# Side-chain swaps in a minibinder against an actinomycete amidohydrolase

The starting design is an 84-residue minibinder that lays its first strand alongside a strand of an amidohydrolase family protein from Actinomycetes, with a helix on either side. The structures and binding effects described here all come from computation, and none is an experimental finding.

Target sequence, possibly one domain of the protein: MGKRGPVEDATATLQLLKADVPRRFPNITFHIAHLGGDLPFLSQRIEDNYTDWDAFSASPNAQLRQMFFDAANFHEPSLRLAAETFGAEQIMAGSDHPYFQDEHYVRAFDYVRSAKLPQHEIEAILRGNAQKLLGI

Starting binder: MKLAKLFPDLLKIAKKKLIIVIIDDGAFFPDDEEIDEFFSFLNELHKNGKAFLSYIISYENGKPTPYVYYYDEDDKLIIEVFED

Predicted structure:
């Protein structure tokens, strides 16, 4: 595992993929905070090597693209990378974390509104993706 | 609209099969056995017809503390902490 170091925001997600959790429990929807941490940056390297590493039973990218990610990292270039990597339909503004109800919540929405993404993707990230997931 | 403020109401509105696990701030389990125990518990809730939401948060003393939220037969909100 030549690329293993502390990858705090991605570690739990990769741990679940290594344990084959999404395939074993297909009724669970996963929501990963902070755009998945390092996952948008690392995902292609992992996908290219996972069979040689014998680390995952199925494509990590295929599984990650079925997960959801919040935009609460406040960094516009990372938002664009995550949208390209996972799809804008998998990204939601704000945080589902119960403690995130202050100035950080407002920042999460404002920077998405200002992002250099197509307007329909901005609207999906701000509202439409969550509405579709929840059926409302 | 703050999704976290609406969590109890959203769980009532969501379809019964909606099951969400939230991973935040790099929380992770110590080993595969604890992963298996936790997700088997969530799967049993689903088999019993419960919709649920779980937060996995890195912090009460550096350990992950999974919270599970669901409604019982009397529509009472149950909050469980999955740890020893």
């Amino acid at each position: 595992m030549g690329k293993r170091g502390p990858v705090e925001d991605a570690t739990a997600t990769l741990q679940l993929l290594k344990a084959d959790v999404p395939r074993r429990f297909p009724n669970i929807t996963f929501h990963i905070a902070h755009l998945g941490g390092d996952l948008p940056f690392l995902s292609q390297r992992i996908e290219d090597n996972y069979t040689d590493w014998d680390a995952f039973s199925a494509s990590p990218n295929a599984q990650l693209r079925q997960m959801f990610f919040d935009a609460a990292n406040f960094h516009e270039p990372s938002l664009r990378l995550a949208a390209e990597t996972f799809g804008a339909e998998q990204i939601m503004a704000g945080s589902d974390h119960p403690y995130f109800q202050d100035e950080h919540y407002v920042r999460a929405f404002d920077y998405v509104r200002s992002a250099k993404l197509p307007q329909h993707e901005i609207e999906a990230i701000l509202r439409g993706n969550a509405q579709k997931l929840l059926g409302i | 609209m703050k999704l976290a403020k609406l969590f109890p109401d959203l769980l009532k509105i969501a379809k019964k099969k909606l099951i969400i696990v939230i991973i935040d701030d790099g929380a992770f389990f110590p080993d595969d056995e604890e992963i298996d125990e936790f997700f088997s518990f969530l799967n049993e809730l689903h088999k019993n017809g419960k919709a649920f939401l779980s937060y996995i948060i890195s912090y009460e003393n550096g350990k992950p503390t999974p919270y599970v939220y669901y409604y019982d037969e009397d529509d009472k909100l149950i909050i469980e902490v999955f740890e020893d």

Binder residues Ile19, Val21 and Ile23 form backbone hydrogen bonds with target Thr29, His31 and Ala33. The binder's second helix covers a hydrophobic patch that includes target Leu16, Val21, Phe25, Ile28 and Phe30, while its first helix reaches target Leu134 and Ile136. Each step makes one swap in the template, meaning the best design so far, and is judged against it.

## 1. Ile19Lys

The modelled interaction gets much stronger. On the binder's first strand, Ile19 rests against target Asn27 and Ile28. Lysine gives up those contacts but keeps the backbone bond to target Thr29. Nearby, binder Ile20 now meets target Thr29 and binder Phe52 meets target Ile28, while binder Ile22 and Ile35 lose contact with target His31 and Leu16, respectively. A flexible, polar side chain may let this edge settle better. Lys19 enters the template.

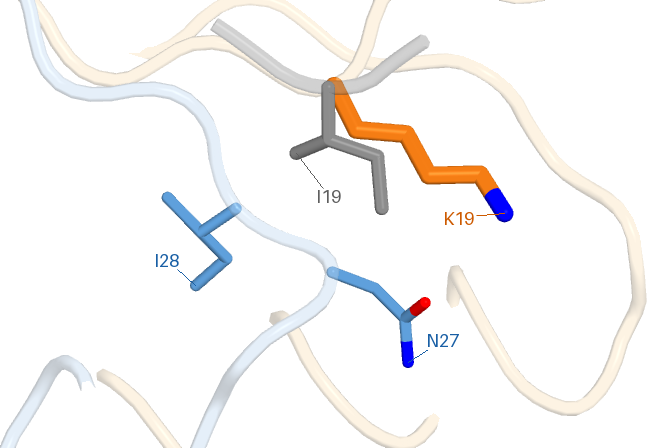
Ile19Lys beside target Asn27 and Ile28, with the old side chain gray, the new one orange and target residues blue. Each close-up shows one of several predicted models, with close polar atoms joined by dashes; the text counts only contacts that most of the models share.

## 2. Val21Thr

This swap is predicted to diminish binding. Binder Val21, in the middle of the paired strand, touches target Ile28 and Phe30. Threonine retains the backbone bonds and Phe30 but loses Ile28. The two side chains are similar in shape, so the likely cost is placing a hydroxyl in hydrophobic surroundings.

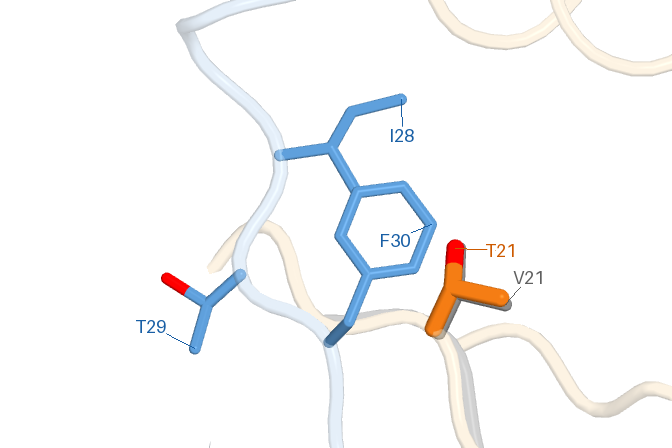
Val21Thr with target Ile28, Thr29 and Phe30.

## 3. Ile20Met

The prediction is essentially unchanged. Binder Ile20 touches target Thr29, and the longer methionine also reaches His31 and Leu133. Extra contact brings no clear benefit here, so the template keeps isoleucine.

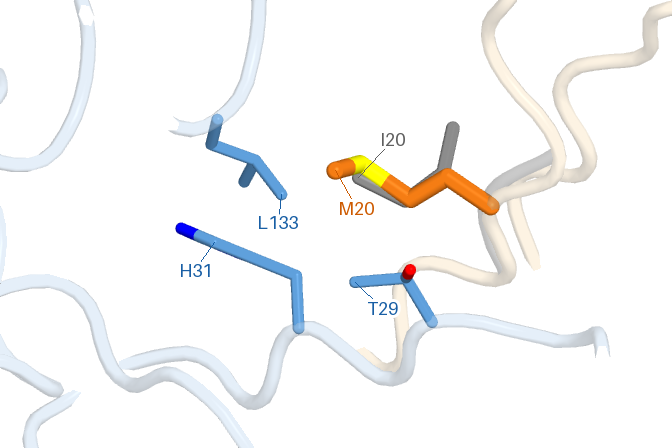
Ile20Met with target Thr29, His31 and Leu133.

## 4. Phe7Asn

The variant comes out about level in the prediction. Phe7, in the binder's first helix, lies against target His97, whereas asparagine only grazes Pro98 and Tyr99. The ring appears to contribute little, but with no gain the swap is left behind.

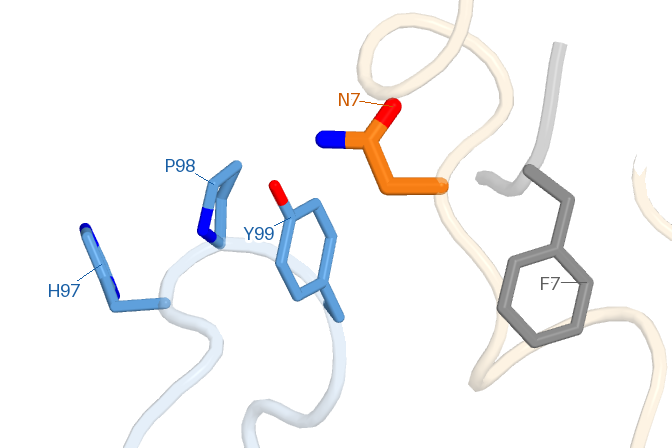
Phe7Asn near target His97, Pro98 and Tyr99.

## 5. Phe39Leu

The modelled interaction gets far weaker. From the binder's second helix, Phe39 reaches target Leu16, Val21, Phe25, Ile28 and Phe30. With leucine, the binder cannot be placed reliably. A smaller hydrophobic side chain probably leaves too much of this site unfilled.

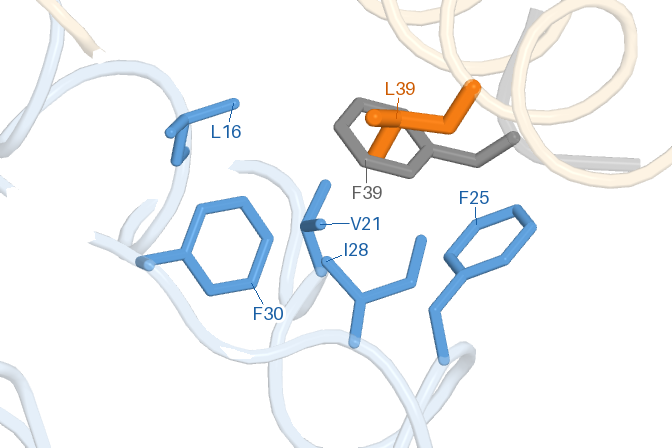
Phe39Leu among target Leu16, Val21, Phe25, Ile28 and Phe30.

## 6. Asn43Met

Methionine comes out behind in the prediction. One helical turn beyond binder Phe39, both the old and new side chains touch target Phe25. Elsewhere, binder Phe28 loses target Ala12. These contacts do not readily explain the result.

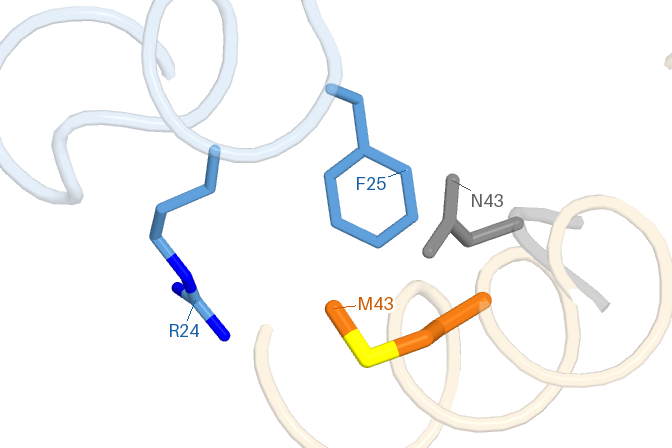
Asn43Met beside target Arg24 and Phe25.

## 7. Ile35Arg

Arginine is computed to be highly unfavorable. Ile35, in the binder's second helix, sits against Gln15 and Ala19 of a target helix. The variant has no trustworthy bound arrangement. A long, charged side chain may fit poorly between the helices, and the positive charge of nearby target Arg24 could add to the problem.

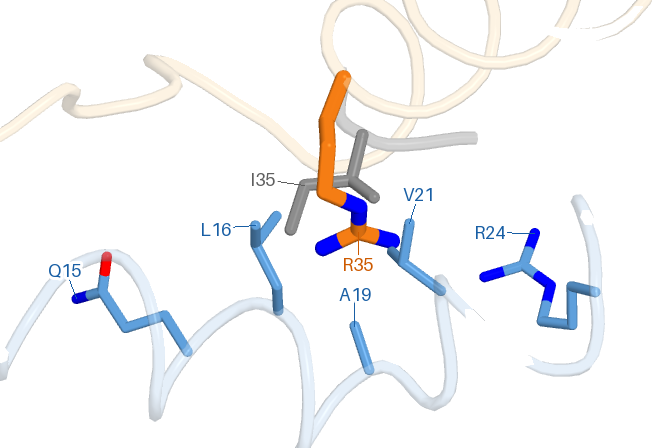
Ile35Arg with target Gln15, Leu16, Ala19, Val21 and Arg24.

## 8. Gly62Trp

Predicted binding stays about the same. Gly62, in a binder loop, makes a backbone hydrogen bond to target Arg4. Tryptophan replaces that bond with a contact against the same residue. The exchange seems even, and glycine stays.

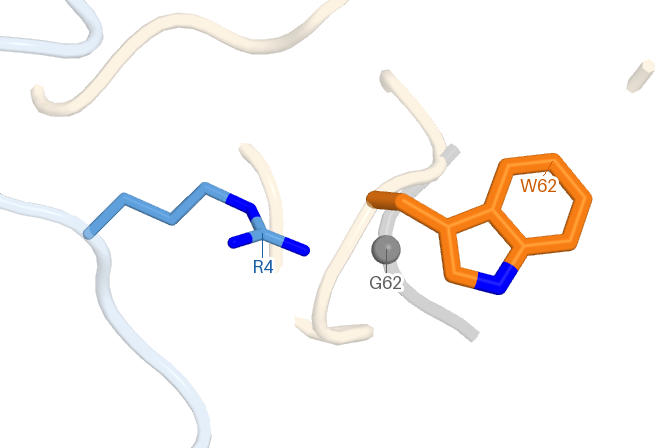
Gly62Trp next to target Arg4.

## 9. Phe52Tyr

This swap is predicted to diminish binding sharply. Phe52, on the binder's second strand, touches target Ile28, but tyrosine leaves the binder's position uncertain. The only addition is a hydroxyl, which may lack room or a hydrogen-bond partner.

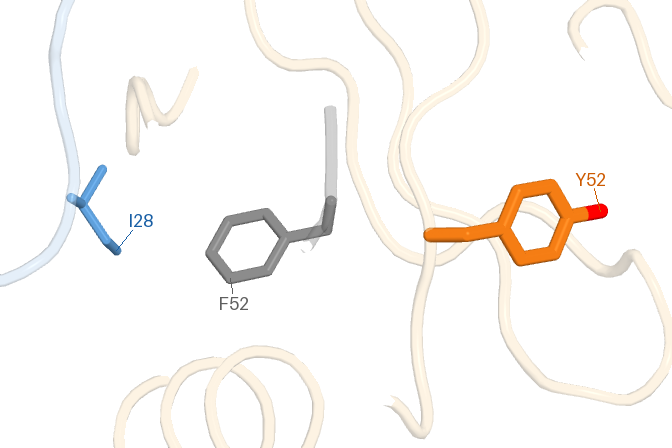
Phe52Tyr near target Ile28, with the variant overlaid on the template's pose.

## 10. Lys19Arg

Arginine comes out ahead in the prediction. Like lysine, it holds the binder's backbone bond to target Thr29 without a steady side-chain contact, and binder Ile20 loses its contact with Thr29. The contacts do not account for the gain, though both swaps here suggest that a long, positively charged residue suits the position. Arg19 is carried forward in the template.

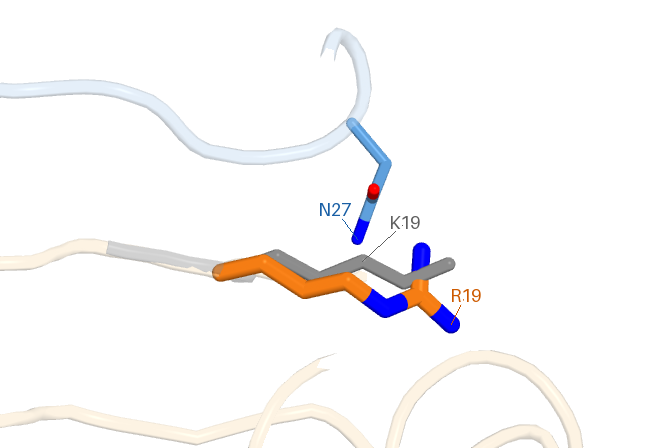
Lys19Arg near target Asn27.

## 11. Ile23Asn

The modelled interaction becomes much weaker. In the template, binder Ile23 nestles against target Ala12, Thr13 and Ile32 while its backbone bonds to His31 and Ala33. Asparagine yields no dependable complex. It probably both removes hydrophobic contact and supports the strand less well than a beta-branched residue does.

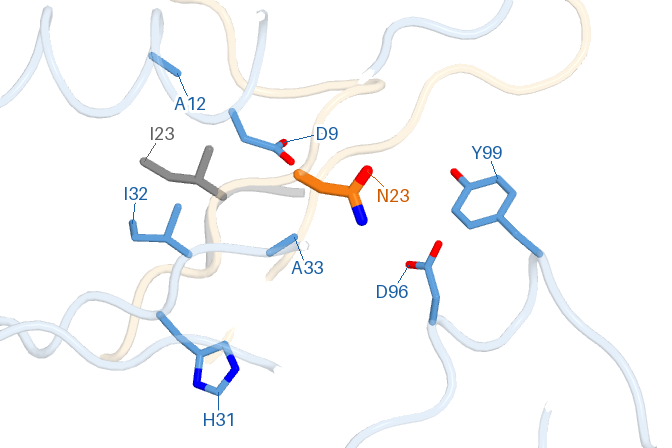
Ile23Asn with target Asp9, Ala12, His31, Ile32, Ala33, Asp96 and Tyr99.

## 12. Phe39Met

Methionine is computed to be unfavorable, though less so than leucine. It still reaches target Val21, Phe25, Ile28 and Phe30, but misses Leu16. Binder Val21 also loses target Ile28, and binder Phe29 loses target Leu16. A flexible chain seems able to follow the site without filling it as the ring does.

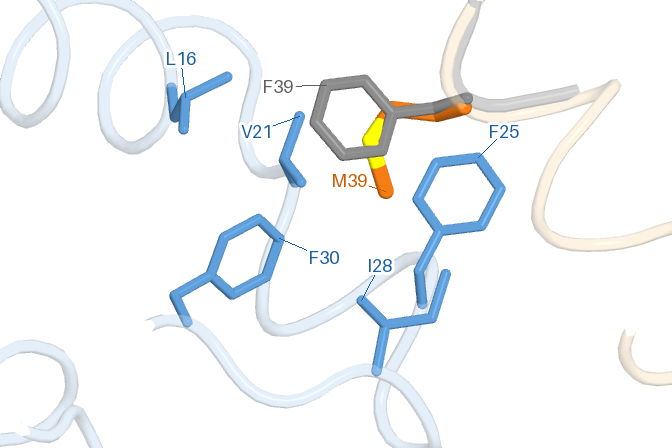
Phe39Met among target Leu16, Val21, Phe25, Ile28 and Phe30.

## 13. Leu10Gln

The modelled interaction gets weaker. Leu10, in the binder's first helix, leans on target Leu134, while glutamine finds no lasting partner. Binder Ala14 also loses target Leu134, and binder Lys15 loses both its backbone bond to that residue and its contact with target Ile136. The leucine pair may steady this whole region.

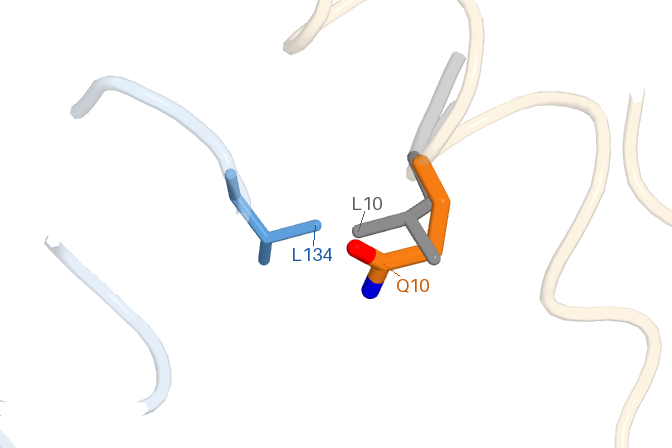
Leu10Gln beside target Leu134.

## 14. Phe39Ile

The variant falls far behind in the prediction. The contacts of binder Phe39 with the target's hydrophobic patch give way to an unresolved binding position. Like leucine, isoleucine probably lacks the reach of phenylalanine or methionine, and its beta branch is also less suited to a helix.

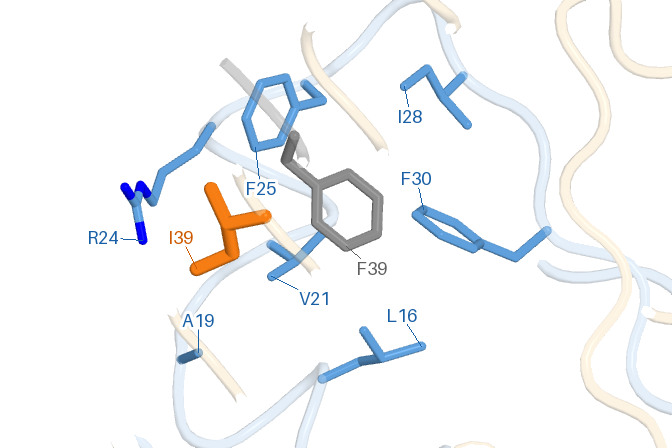
Phe39Ile with target Leu16, Ala19, Val21, Arg24, Phe25, Ile28 and Phe30.

## 15. Val21Asp

Aspartate is predicted to diminish binding greatly. Where binder Val21 lies against target Ile28 and Phe30, the variant gives no reliable fit. Burying a charge there would presumably cost even more than burying threonine's hydroxyl, and aspartate is a poor strand former.

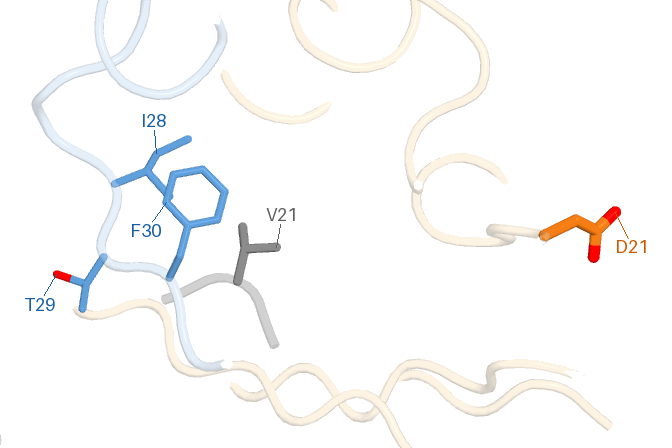
Val21Asp near target Ile28, Thr29 and Phe30, with the variant overlaid on the template's pose.

## 16. Val21Ala

Alanine, too, is computed to be strongly unfavorable. It preserves the binder's backbone bonds to target Thr29 and His31 and still touches Phe30, but falls short of Ile28. Threonine loses the same contact at a smaller cost, which suggests that valine's size and branching matter along with its hydrophobicity.

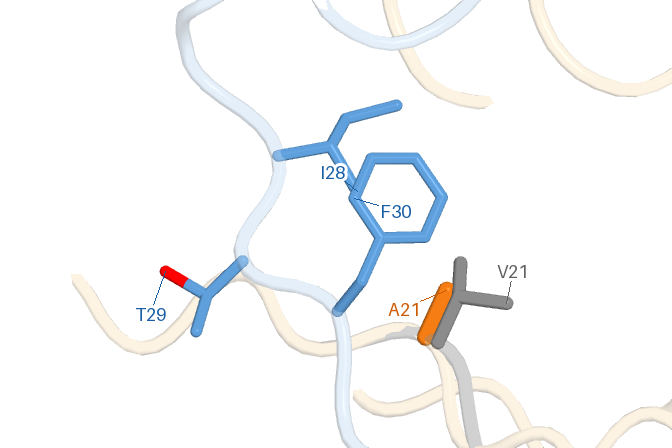
Val21Ala with target Ile28, Thr29 and Phe30.

## 17. Leu10Glu

Glutamate comes out behind in the prediction. Unlike glutamine, it keeps touching target Leu134. Binder Leu18 and Arg19 pick up target Leu133 and Asn27, respectively, but binder Lys15 again loses target Ile136. Both variants suggest that a polar side chain is a poor substitute for leucine against this hydrophobic surface.

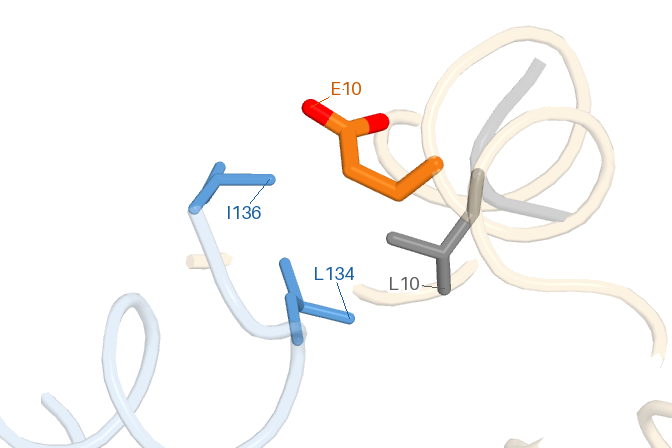
Leu10Glu near target Leu134 and Ile136.

## What this target wants from a binder

The best design is the template from step 10. It differs from the start only by Ile19Arg, comes out far ahead of it in the prediction, and has a confidently modelled interface.

Final binder: MKLAKLFPDLLKIAKKKLRIVIIDDGAFFPDDEEIDEFFSFLNELHKNGKAFLSYIISYENGKPTPYVYYYDEDDKLIIEVFED

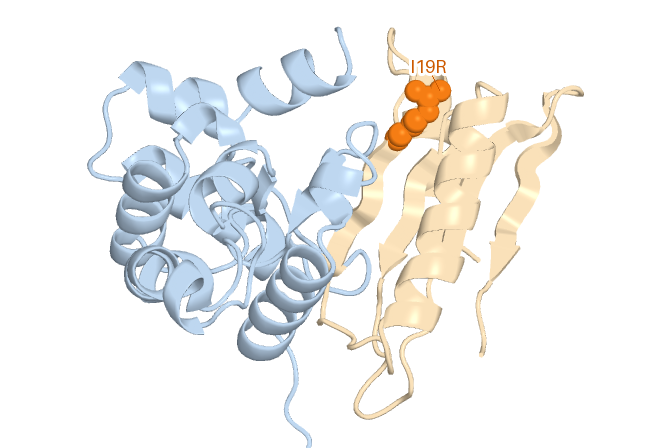
The final complex, with the target pale blue, the binder pale orange and the changed side chain as orange spheres.

The predictions favor a binder strand paired with target Thr29, His31 and Ala33, with branched hydrophobic side chains at binder Val21 and Ile23. Around that strand, they favor binder Phe39 filling the hydrophobic patch, Phe52 against target Ile28, Ile35 against the target helix and Leu10 against target Leu134. At binder position 19 they prefer a long, positively charged residue, with arginine ahead of lysine, and at position 43 asparagine does better than methionine. Binder positions 7, 20 and 62 each tolerate the one swap tried.

The changes to avoid, according to the predictions, are polar or charged side chains at binder positions 10, 21, 23 and 35, smaller ones at 21 and 39, and an added hydroxyl at 52.